# Editing a minibinder against a bacterial PilZ domain-containing protein

The target was a bacterial PilZ domain-containing protein.

Target sequence: MKLRIRGDSIRLRLTQGEVAALAEGGIVEESTGFGDARFSYAITFGGVSLAAKLAGARIEVSVPADVGRAWAVGDTVGIEGVQPAGEGRTLRILVEKDFACLTTRPHEDDADAFPNPNTTC

Starting binder: SQMMAELEQAKKNYGMLEQQILDYLEDNAGTISPEAEAQAIKNLPELPKSYLRKLEEIRRKHQ

In silico complex, binder last:
Amino acid sequence: MKLRIRGDSIRLRLTQGEVAALAEGGIVEESTGFGDARFSYAITFGGVSLAAKLAGARIEVSVPADVGRAWAVGDTVGIEGVQPAGEGRTLRILVEKDFACLTTRPHEDDADAFPNPNTTC
Amino acid sequence: SQMMAELEQAKKNYGMLEQQILDYLEDNAGTISPEAEAQAIKNLPELPKSYLRKLEEIRRKHQ
Repeated sequence: MKLRIRGDSIRLRLTQGEVAALAEGGIVEESTGFGDARFSYAITFGGVSLAAKLAGARIEVSVPADVGRAWAVGDTVGIEGVQPAGEGRTLRILVEKDFACLTTRPHEDDADAFPNPNTTC
Repeated sequence: SQMMAELEQAKKNYGMLEQQILDYLEDNAGTISPEAEAQAIKNLPELPKSYLRKLEEIRRKHQ
């Protein structure tokens, strides 16, 4: 699972296997070790809205189960949410399928990425 | 209407796919082969063509 943060914008990109695990009621998570601490981020299907929270060194993203399952089996690339970021700012949250054939990366396994919707990929 | 909802979703899908190519090019600048970079750049103009075909399919489906 890929995480991208740019200001008050959080984006998660999931492979086919990761989306399937969520649809089966699982959790998808990644962590990065810094030696003395670990940073982590996770996504689950649950809660009442598409939302993100920061709990210590962990980002937790939730997607309502009905919205998430419809996204998982449909042709929708991604789903979006917004929430207050404090001080009149808005946090934008994007949860997307990660598509193969858009890119080739020598250090990543693209075999589990979603098929490119273009026929010419 | 159902047609309008499908048109809006197609627009969002196109925008997300385009952003995935742009993010790839930004993240891997100076670390990818010229061939991989050229293929990613070649994929950019194919997305608008697929998007326009999808719009035509949606309109035809609802006529």

All structures and outcomes here were computed predictions, and none was checked by experiment.

## Trial 1: p.Asn13Leu + p.Leu17Phe + p.Asp27Arg

Due to p.Asn13Leu + p.Leu17Phe + p.Asp27Arg, the predicted interaction was severely undermined, and the starting design stayed. On the binder's first helix, Asn13 had hydrogen-bonded to the target backbone at Asp75 and Val77, Leu17 had rested against target Val77 and Phe99, and Asp27 had paired with target Arg4. The variant could not be placed reliably. Lost hydrogen bonds, added bulk and a reversed charge were all possible causes.

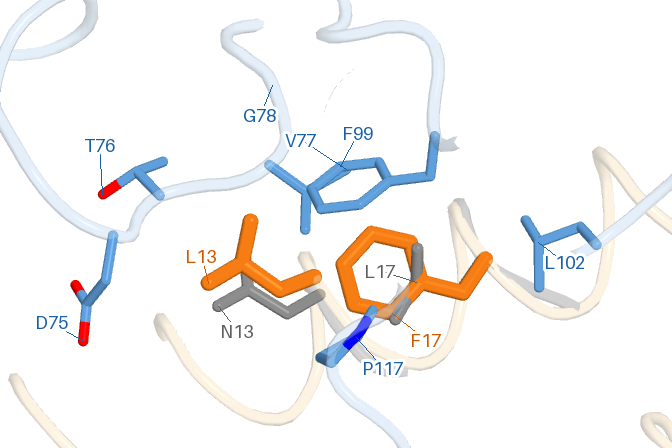
The p.Asn13Leu + p.Leu17Phe edits laid onto the earlier pose, with old side chains gray, new ones orange, and target residues including Asp75, Val77 and Phe99 blue. Each close-up shows one of several predicted models, with close polar atoms joined by dashes; only those that persist from model to model count as bonds in the text.

## Trial 2: p.Tyr24Ser

For p.Tyr24Ser, the model expected binding to hold, and the edit was not kept. Tyr24, on the first helix, had leaned on target Thr103 and Thr104, whereas serine found no lasting partner. The ring's contact with this loop apparently contributed little.

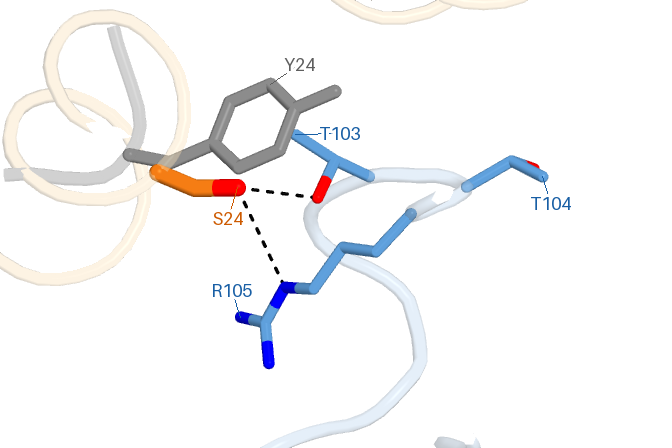
The p.Tyr24Ser edit beside target Thr103, Thr104 and Arg105.

## Trial 3: p.Asn13Arg

When p.Asn13Arg was introduced, the computed verdict for binding was impairment, and the edit was dropped. Asparagine's short amide had bonded to the backbone of target Asp75 and Val77. Arginine can also donate hydrogen bonds but was probably too long for that geometry, although no trustworthy pose emerged to show this.

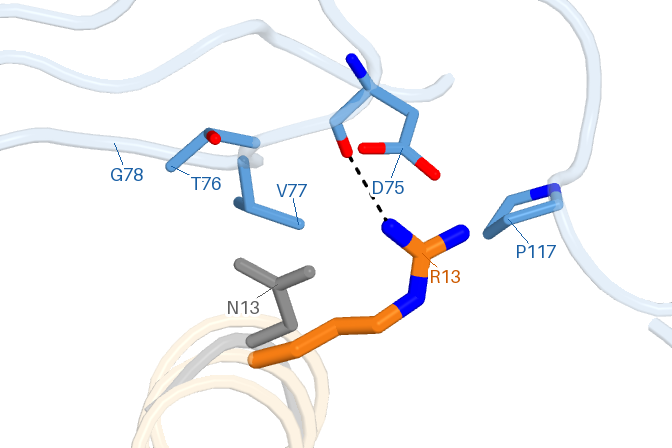
The p.Asn13Arg edit near target Asp75, Thr76 and Val77.

## Trial 4: p.Met16Phe

Due to p.Met16Phe, the modelled interaction was reinforced, and this became the best design so far. Met16, on the first helix, had lain against target Val77, Gly78 and Glu96. In a shifted pose, phenylalanine kept those neighbours and also reached target Ile79 and Leu94. Its broad, rigid ring probably covered these hydrophobic strand residues better than flexible methionine had.

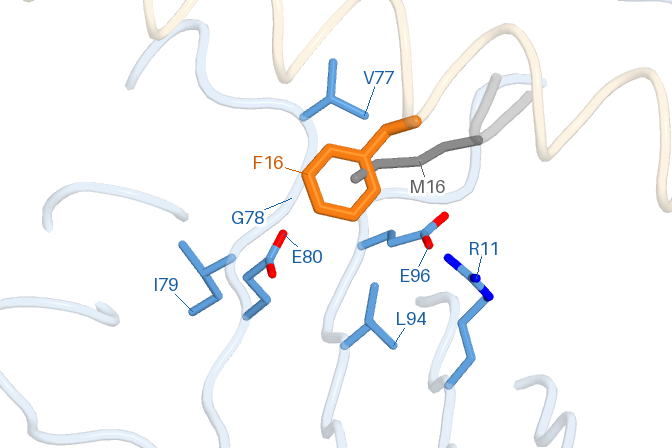
The p.Met16Phe edit with target Val77, Gly78, Ile79, Leu94 and Glu96.

## Trial 5: p.Asn13Tyr

For p.Asn13Tyr, the model expected binding to fall steeply, so asparagine stayed. Tyrosine touched target Val77 and Pro117 but gave up the backbone hydrogen bonds. The binder also moved, separating its Gln9, Phe16 and Leu17 from target Thr76, Ile79 and Val77, respectively. The ring seemed too bulky for a site suited to a small amide.

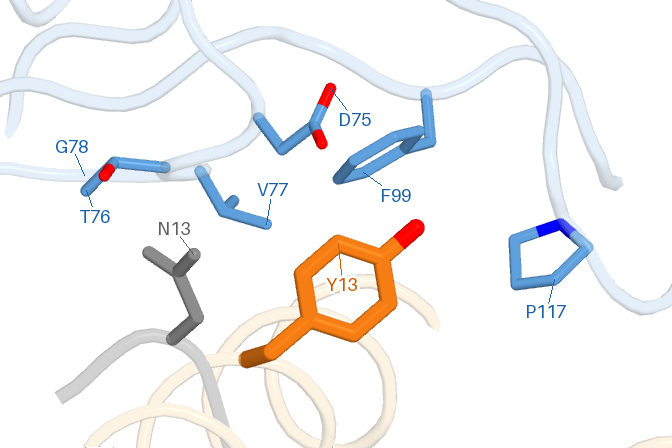
The p.Asn13Tyr edit with target Asp75, Val77 and Pro117.

## Trial 6: p.Gln20Asp + p.Asp23Glu + p.Arg53Glu

With p.Gln20Asp + p.Asp23Glu + p.Arg53Glu, the predicted verdict was severe impairment, and the set was discarded. Binder Gln20 had hydrogen-bonded to target Glu96 and the backbone of Lys97 and Phe99. Binder Asp23 had formed salt bridges with target Arg4 and Arg13, as had Arg53, on the second helix, with target Asp112. No dependable pose remained. The new acids at 20 and 53 may have faced repulsion, but no edit was tested alone.

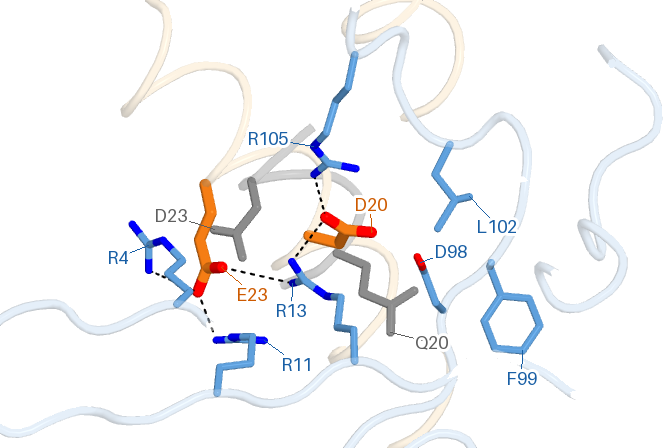
The p.Gln20Asp + p.Asp23Glu edits near target Arg4, Arg13 and Phe99.

## Trial 7: p.Phe16Gln + p.Leu17Gly + p.Glu26Tyr

Due to p.Phe16Gln + p.Leu17Gly + p.Glu26Tyr, the computed interaction was greatly weakened, and none was retained. The binder lost the hydrophobic contacts of Phe16 and Leu17 around target Val77, along with Glu26's salt bridges to target Arg4 and Arg6. It adopted a different pose, in which Gln16 and Tyr26 lacked stable partners and Gly17 grazed target Gly88 and Thr90. Removing nonpolar surface and charge together probably left too little to hold the original position.

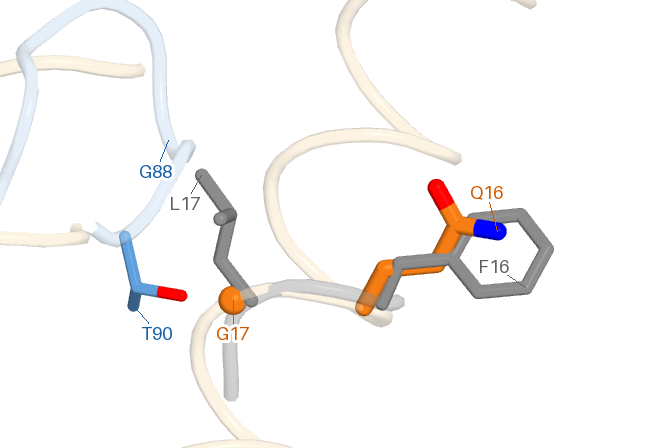
The p.Phe16Gln + p.Leu17Gly edits near target Gly88 and Thr90, with the old binder laid onto the new pose.

## Trial 8: p.Ile21Glu + p.Asp23Ser + p.Glu26Asp

For p.Ile21Glu + p.Asp23Ser + p.Glu26Asp, the model expected binding to fall sharply, and the edits were rejected. Binder Ile21 had sat against target Phe114, while Asp23 and Glu26 had between them engaged target Arg4, Arg6 and Arg13. Charging a hydrophobic position, removing one acid or shortening another could each have hurt, and the variant's placement was too uncertain to say more.

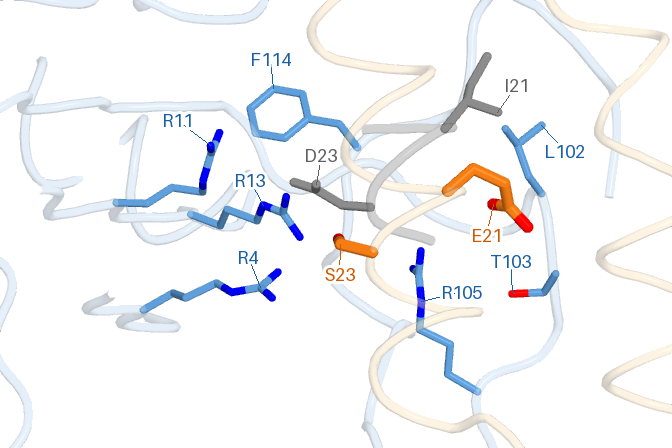
The p.Ile21Glu + p.Asp23Ser edits with target Arg4, Arg13 and Phe114.

## Trial 9: p.Asn43Gln

Once p.Asn43Gln was introduced, the predicted verdict was improvement, and it joined Phe16 in the best design so far. On the second helix, Asn43 had contacted target Phe114. Glutamine instead lay against target Leu102 and hydrogen-bonded to Asn116, plausibly helped by the reach of its extra methylene.

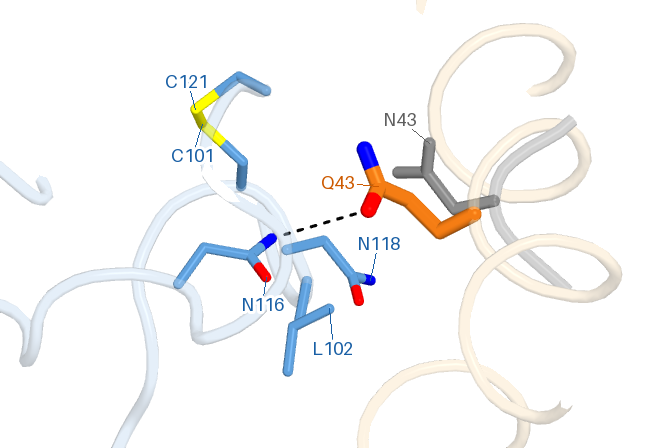
The p.Asn43Gln edit near target Leu102 and Asn116, with the old binder laid onto the new pose.

## Trial 10: p.Gln39Glu

Following p.Gln39Glu, the modelled interaction was about as strong as before, and glutamine stayed. This second-helix position went from brushing target Cys121 to brushing Thr120, while binder Ser50 lost a hydrogen bond to target Asn118. These contacts appeared to matter little.

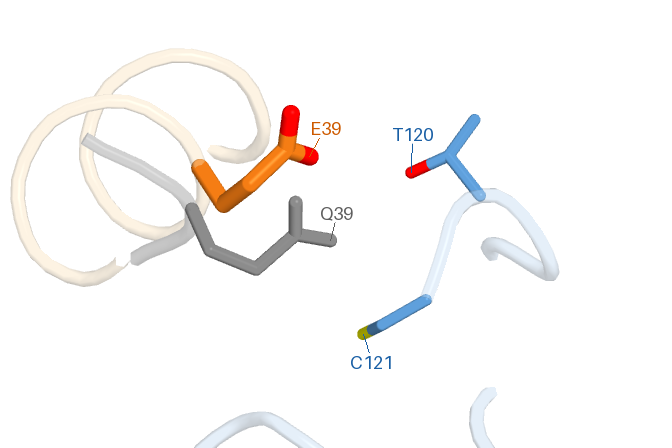
The p.Gln39Glu edit beside target Thr120 and Cys121.

## Trial 11: p.Ala38Arg

For p.Ala38Arg, the model expected binding to hold, and the edit was left behind. Neither side chain at this second-helix position engaged the target consistently, so the added charge presumably had little to act on.

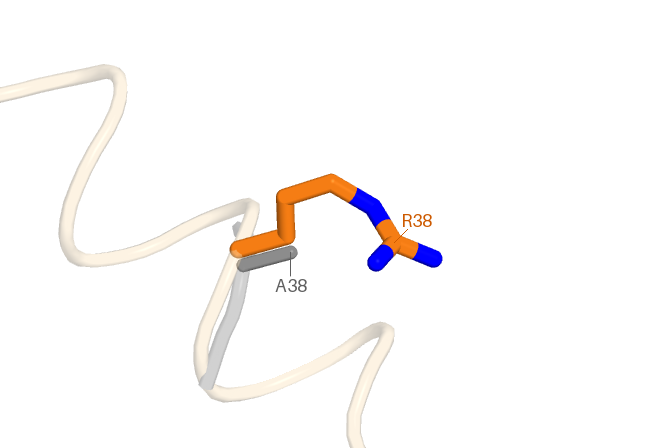
The p.Ala38Arg edit, with no target residue near enough to draw.

## Trial 12: p.Asn13Tyr

When p.Asn13Tyr was introduced with Gln43 now present, the computed verdict was severe impairment, and it was again rejected. Tyrosine exchanged the backbone hydrogen bonds for contacts with target Val77, Phe99 and Pro117. Binder Gln20, Gln43 and Leu47 gained contacts, while Gln9 and Leu17 parted from target Thr76 and Val77, respectively. Extra packing apparently could not replace asparagine's polar fit.

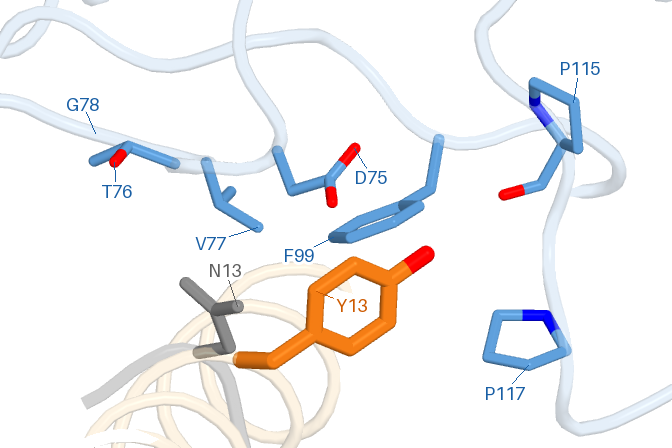
The p.Asn13Tyr edit among target Val77, Phe99 and Pro117.

## Trial 13: p.Leu17Met

After p.Leu17Met, the predicted interaction was undisturbed, and leucine was retained. Both side chains nestled against target Val77, Phe99 and Leu102, suggesting that this nonpolar patch accepted either medium-sized hydrophobic residue.

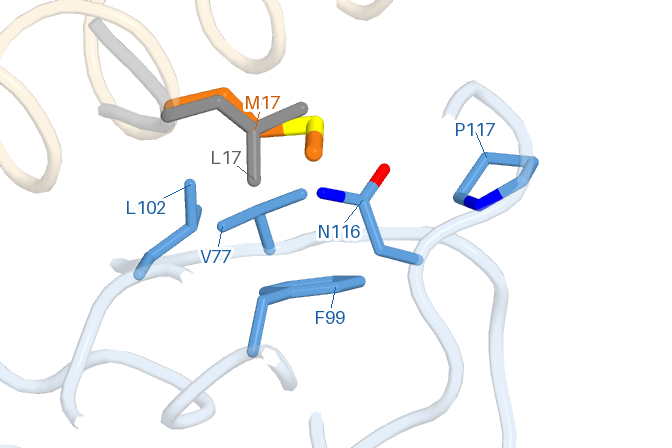
The p.Leu17Met edit with target Val77, Phe99 and Leu102.

## Trial 14: p.Asp27Gln

For p.Asp27Gln, the model expected binding to fall a long way, so aspartate stayed. Its salt bridge with target Arg4 gave way to a glancing contact from neutral glutamine. Because this edit came alone, it argued that the acid at 27 mattered, even though binder Asp23 and Glu26 also paired with that arginine.

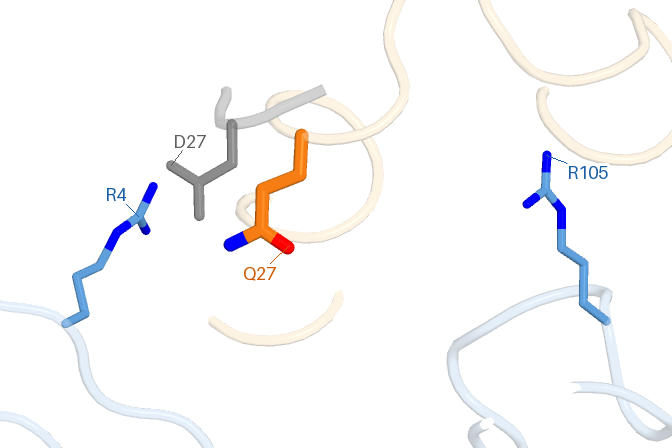
The p.Asp27Gln edit near target Arg4 and Arg105.

## Trial 15: p.Glu37Lys + p.Gln43Asn + p.Pro48Tyr

With p.Glu37Lys + p.Gln43Asn + p.Pro48Tyr, the predicted verdict was improvement, and these second-helix edits entered the best design so far. The pose shifted, and the restored Asn43 hydrogen-bonded to the backbone of target Leu102, replacing glutamine's packing there and its bond to target Asn116. Binder Ser50 lost its bond to target Asn118. Positions 37 and 48 had no persistent target partner before or after, so the contacts did not readily explain the gain. Replacing proline may have steadied the helix, but no single edit could be credited.

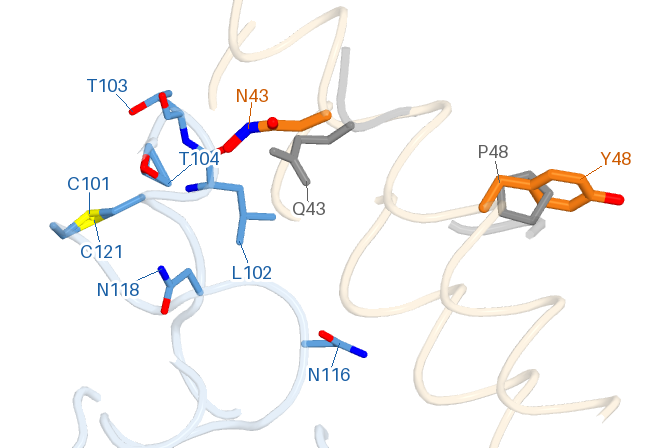
The p.Gln43Asn + p.Pro48Tyr edits with target Leu102, Asn116 and Asn118.

## Trial 16: p.Leu17Thr + p.Glu26Thr + p.Ala36Val

Due to p.Leu17Thr + p.Glu26Thr + p.Ala36Val, the modelled interaction was badly undermined, and the set was dropped. The smaller, more polar Thr17 only skimmed the patch leucine had covered, and Thr26 lost the salt bridges to target Arg4 and Arg6. Binder position 36 remained uninvolved. As the pose moved, Phe16 left target Ile79 and Asn43 lost its backbone bond. The threonines were the likelier causes, though neither was isolated.

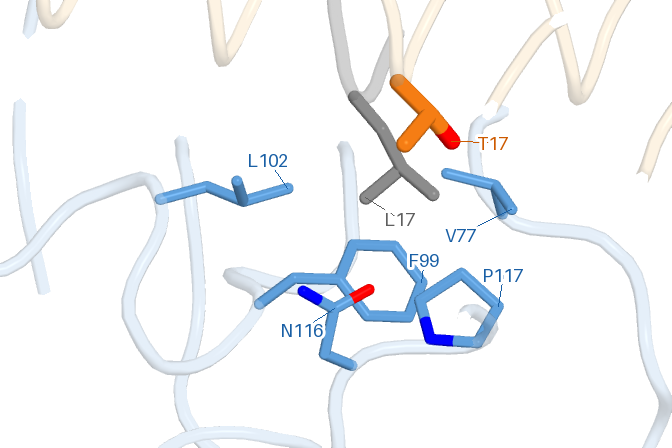
The p.Leu17Thr edit beside target Val77, Phe99 and Leu102.

## Trial 17: p.Gln9Arg + p.Glu26Lys + p.Leu47Met

For p.Gln9Arg + p.Glu26Lys + p.Leu47Met, the model expected binding to fall, and none was kept. Binder position 9 stayed in faint contact around target Thr76. Met47 gained packing against target Leu102, and Ser50 against target Asn118, but Phe16 slipped off target Ile79. Lys26 replaced glutamate's salt bridges with a positive charge near target Arg6, which may have outweighed the gains.

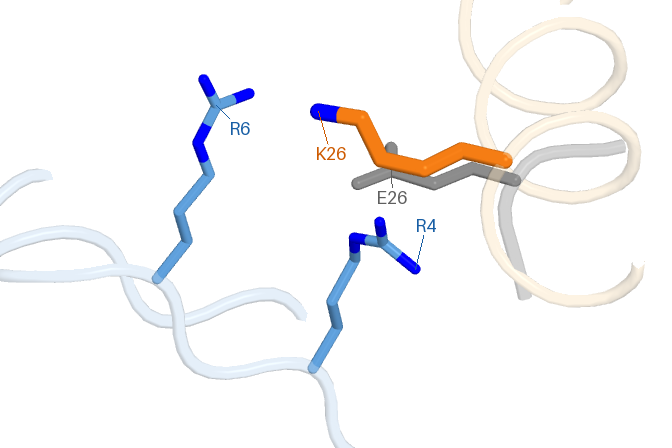
The p.Glu26Lys edit near target Arg4 and Arg6.

## The final design: p.Met16Phe + p.Glu37Lys + p.Pro48Tyr

The best design overall came from trial 15 and was predicted to bind far better than the start, with a confidently modelled interface. Position 43 had returned to its original asparagine.

Final binder: SQMMAELEQAKKNYGFLEQQILDYLEDNAGTISPEAKAQAIKNLPELYKSYLRKLEEIRRKHQ

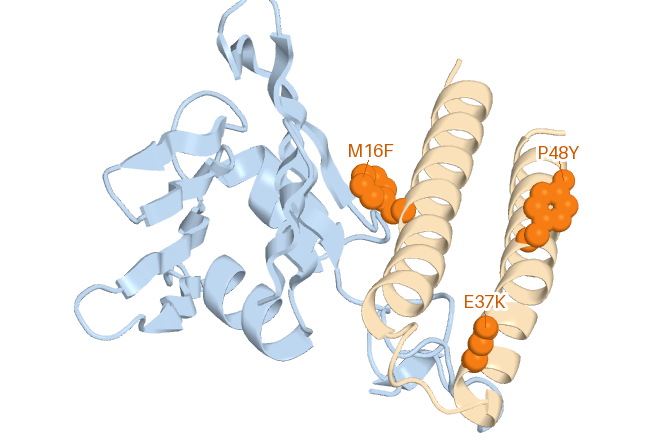
The final complex, with the target pale blue, the binder pale orange and side chains differing from the start as orange spheres.

## What this target wanted from a binder

The predictions favored an interface carried mainly by the binder's first helix. They preferred asparagine at 13 against the backbone of target Asp75 and Val77, an aromatic ring at 16 reaching target Ile79 and Leu94, and leucine or methionine at 17 against target Val77 and Phe99. Further along, they favored a hydrogen-bonding Gln20, a hydrophobic Ile21, and acids at 23, 26 and 27 facing the target's cluster of Arg4, Arg6 and Arg13. Within that stretch, only the case for Asp27 rested on a lone edit.

Binder positions 24, 38 and 39 tolerated the changes tried, and either amide served at 43, depending on context. The predictions disfavored long or bulky residues at 13 and a neutral amide at 27. Less certainly, because the edits came in groups, they also argued against small or polar residues at 16 and 17, and against removing or reversing the other negative charges facing the arginines.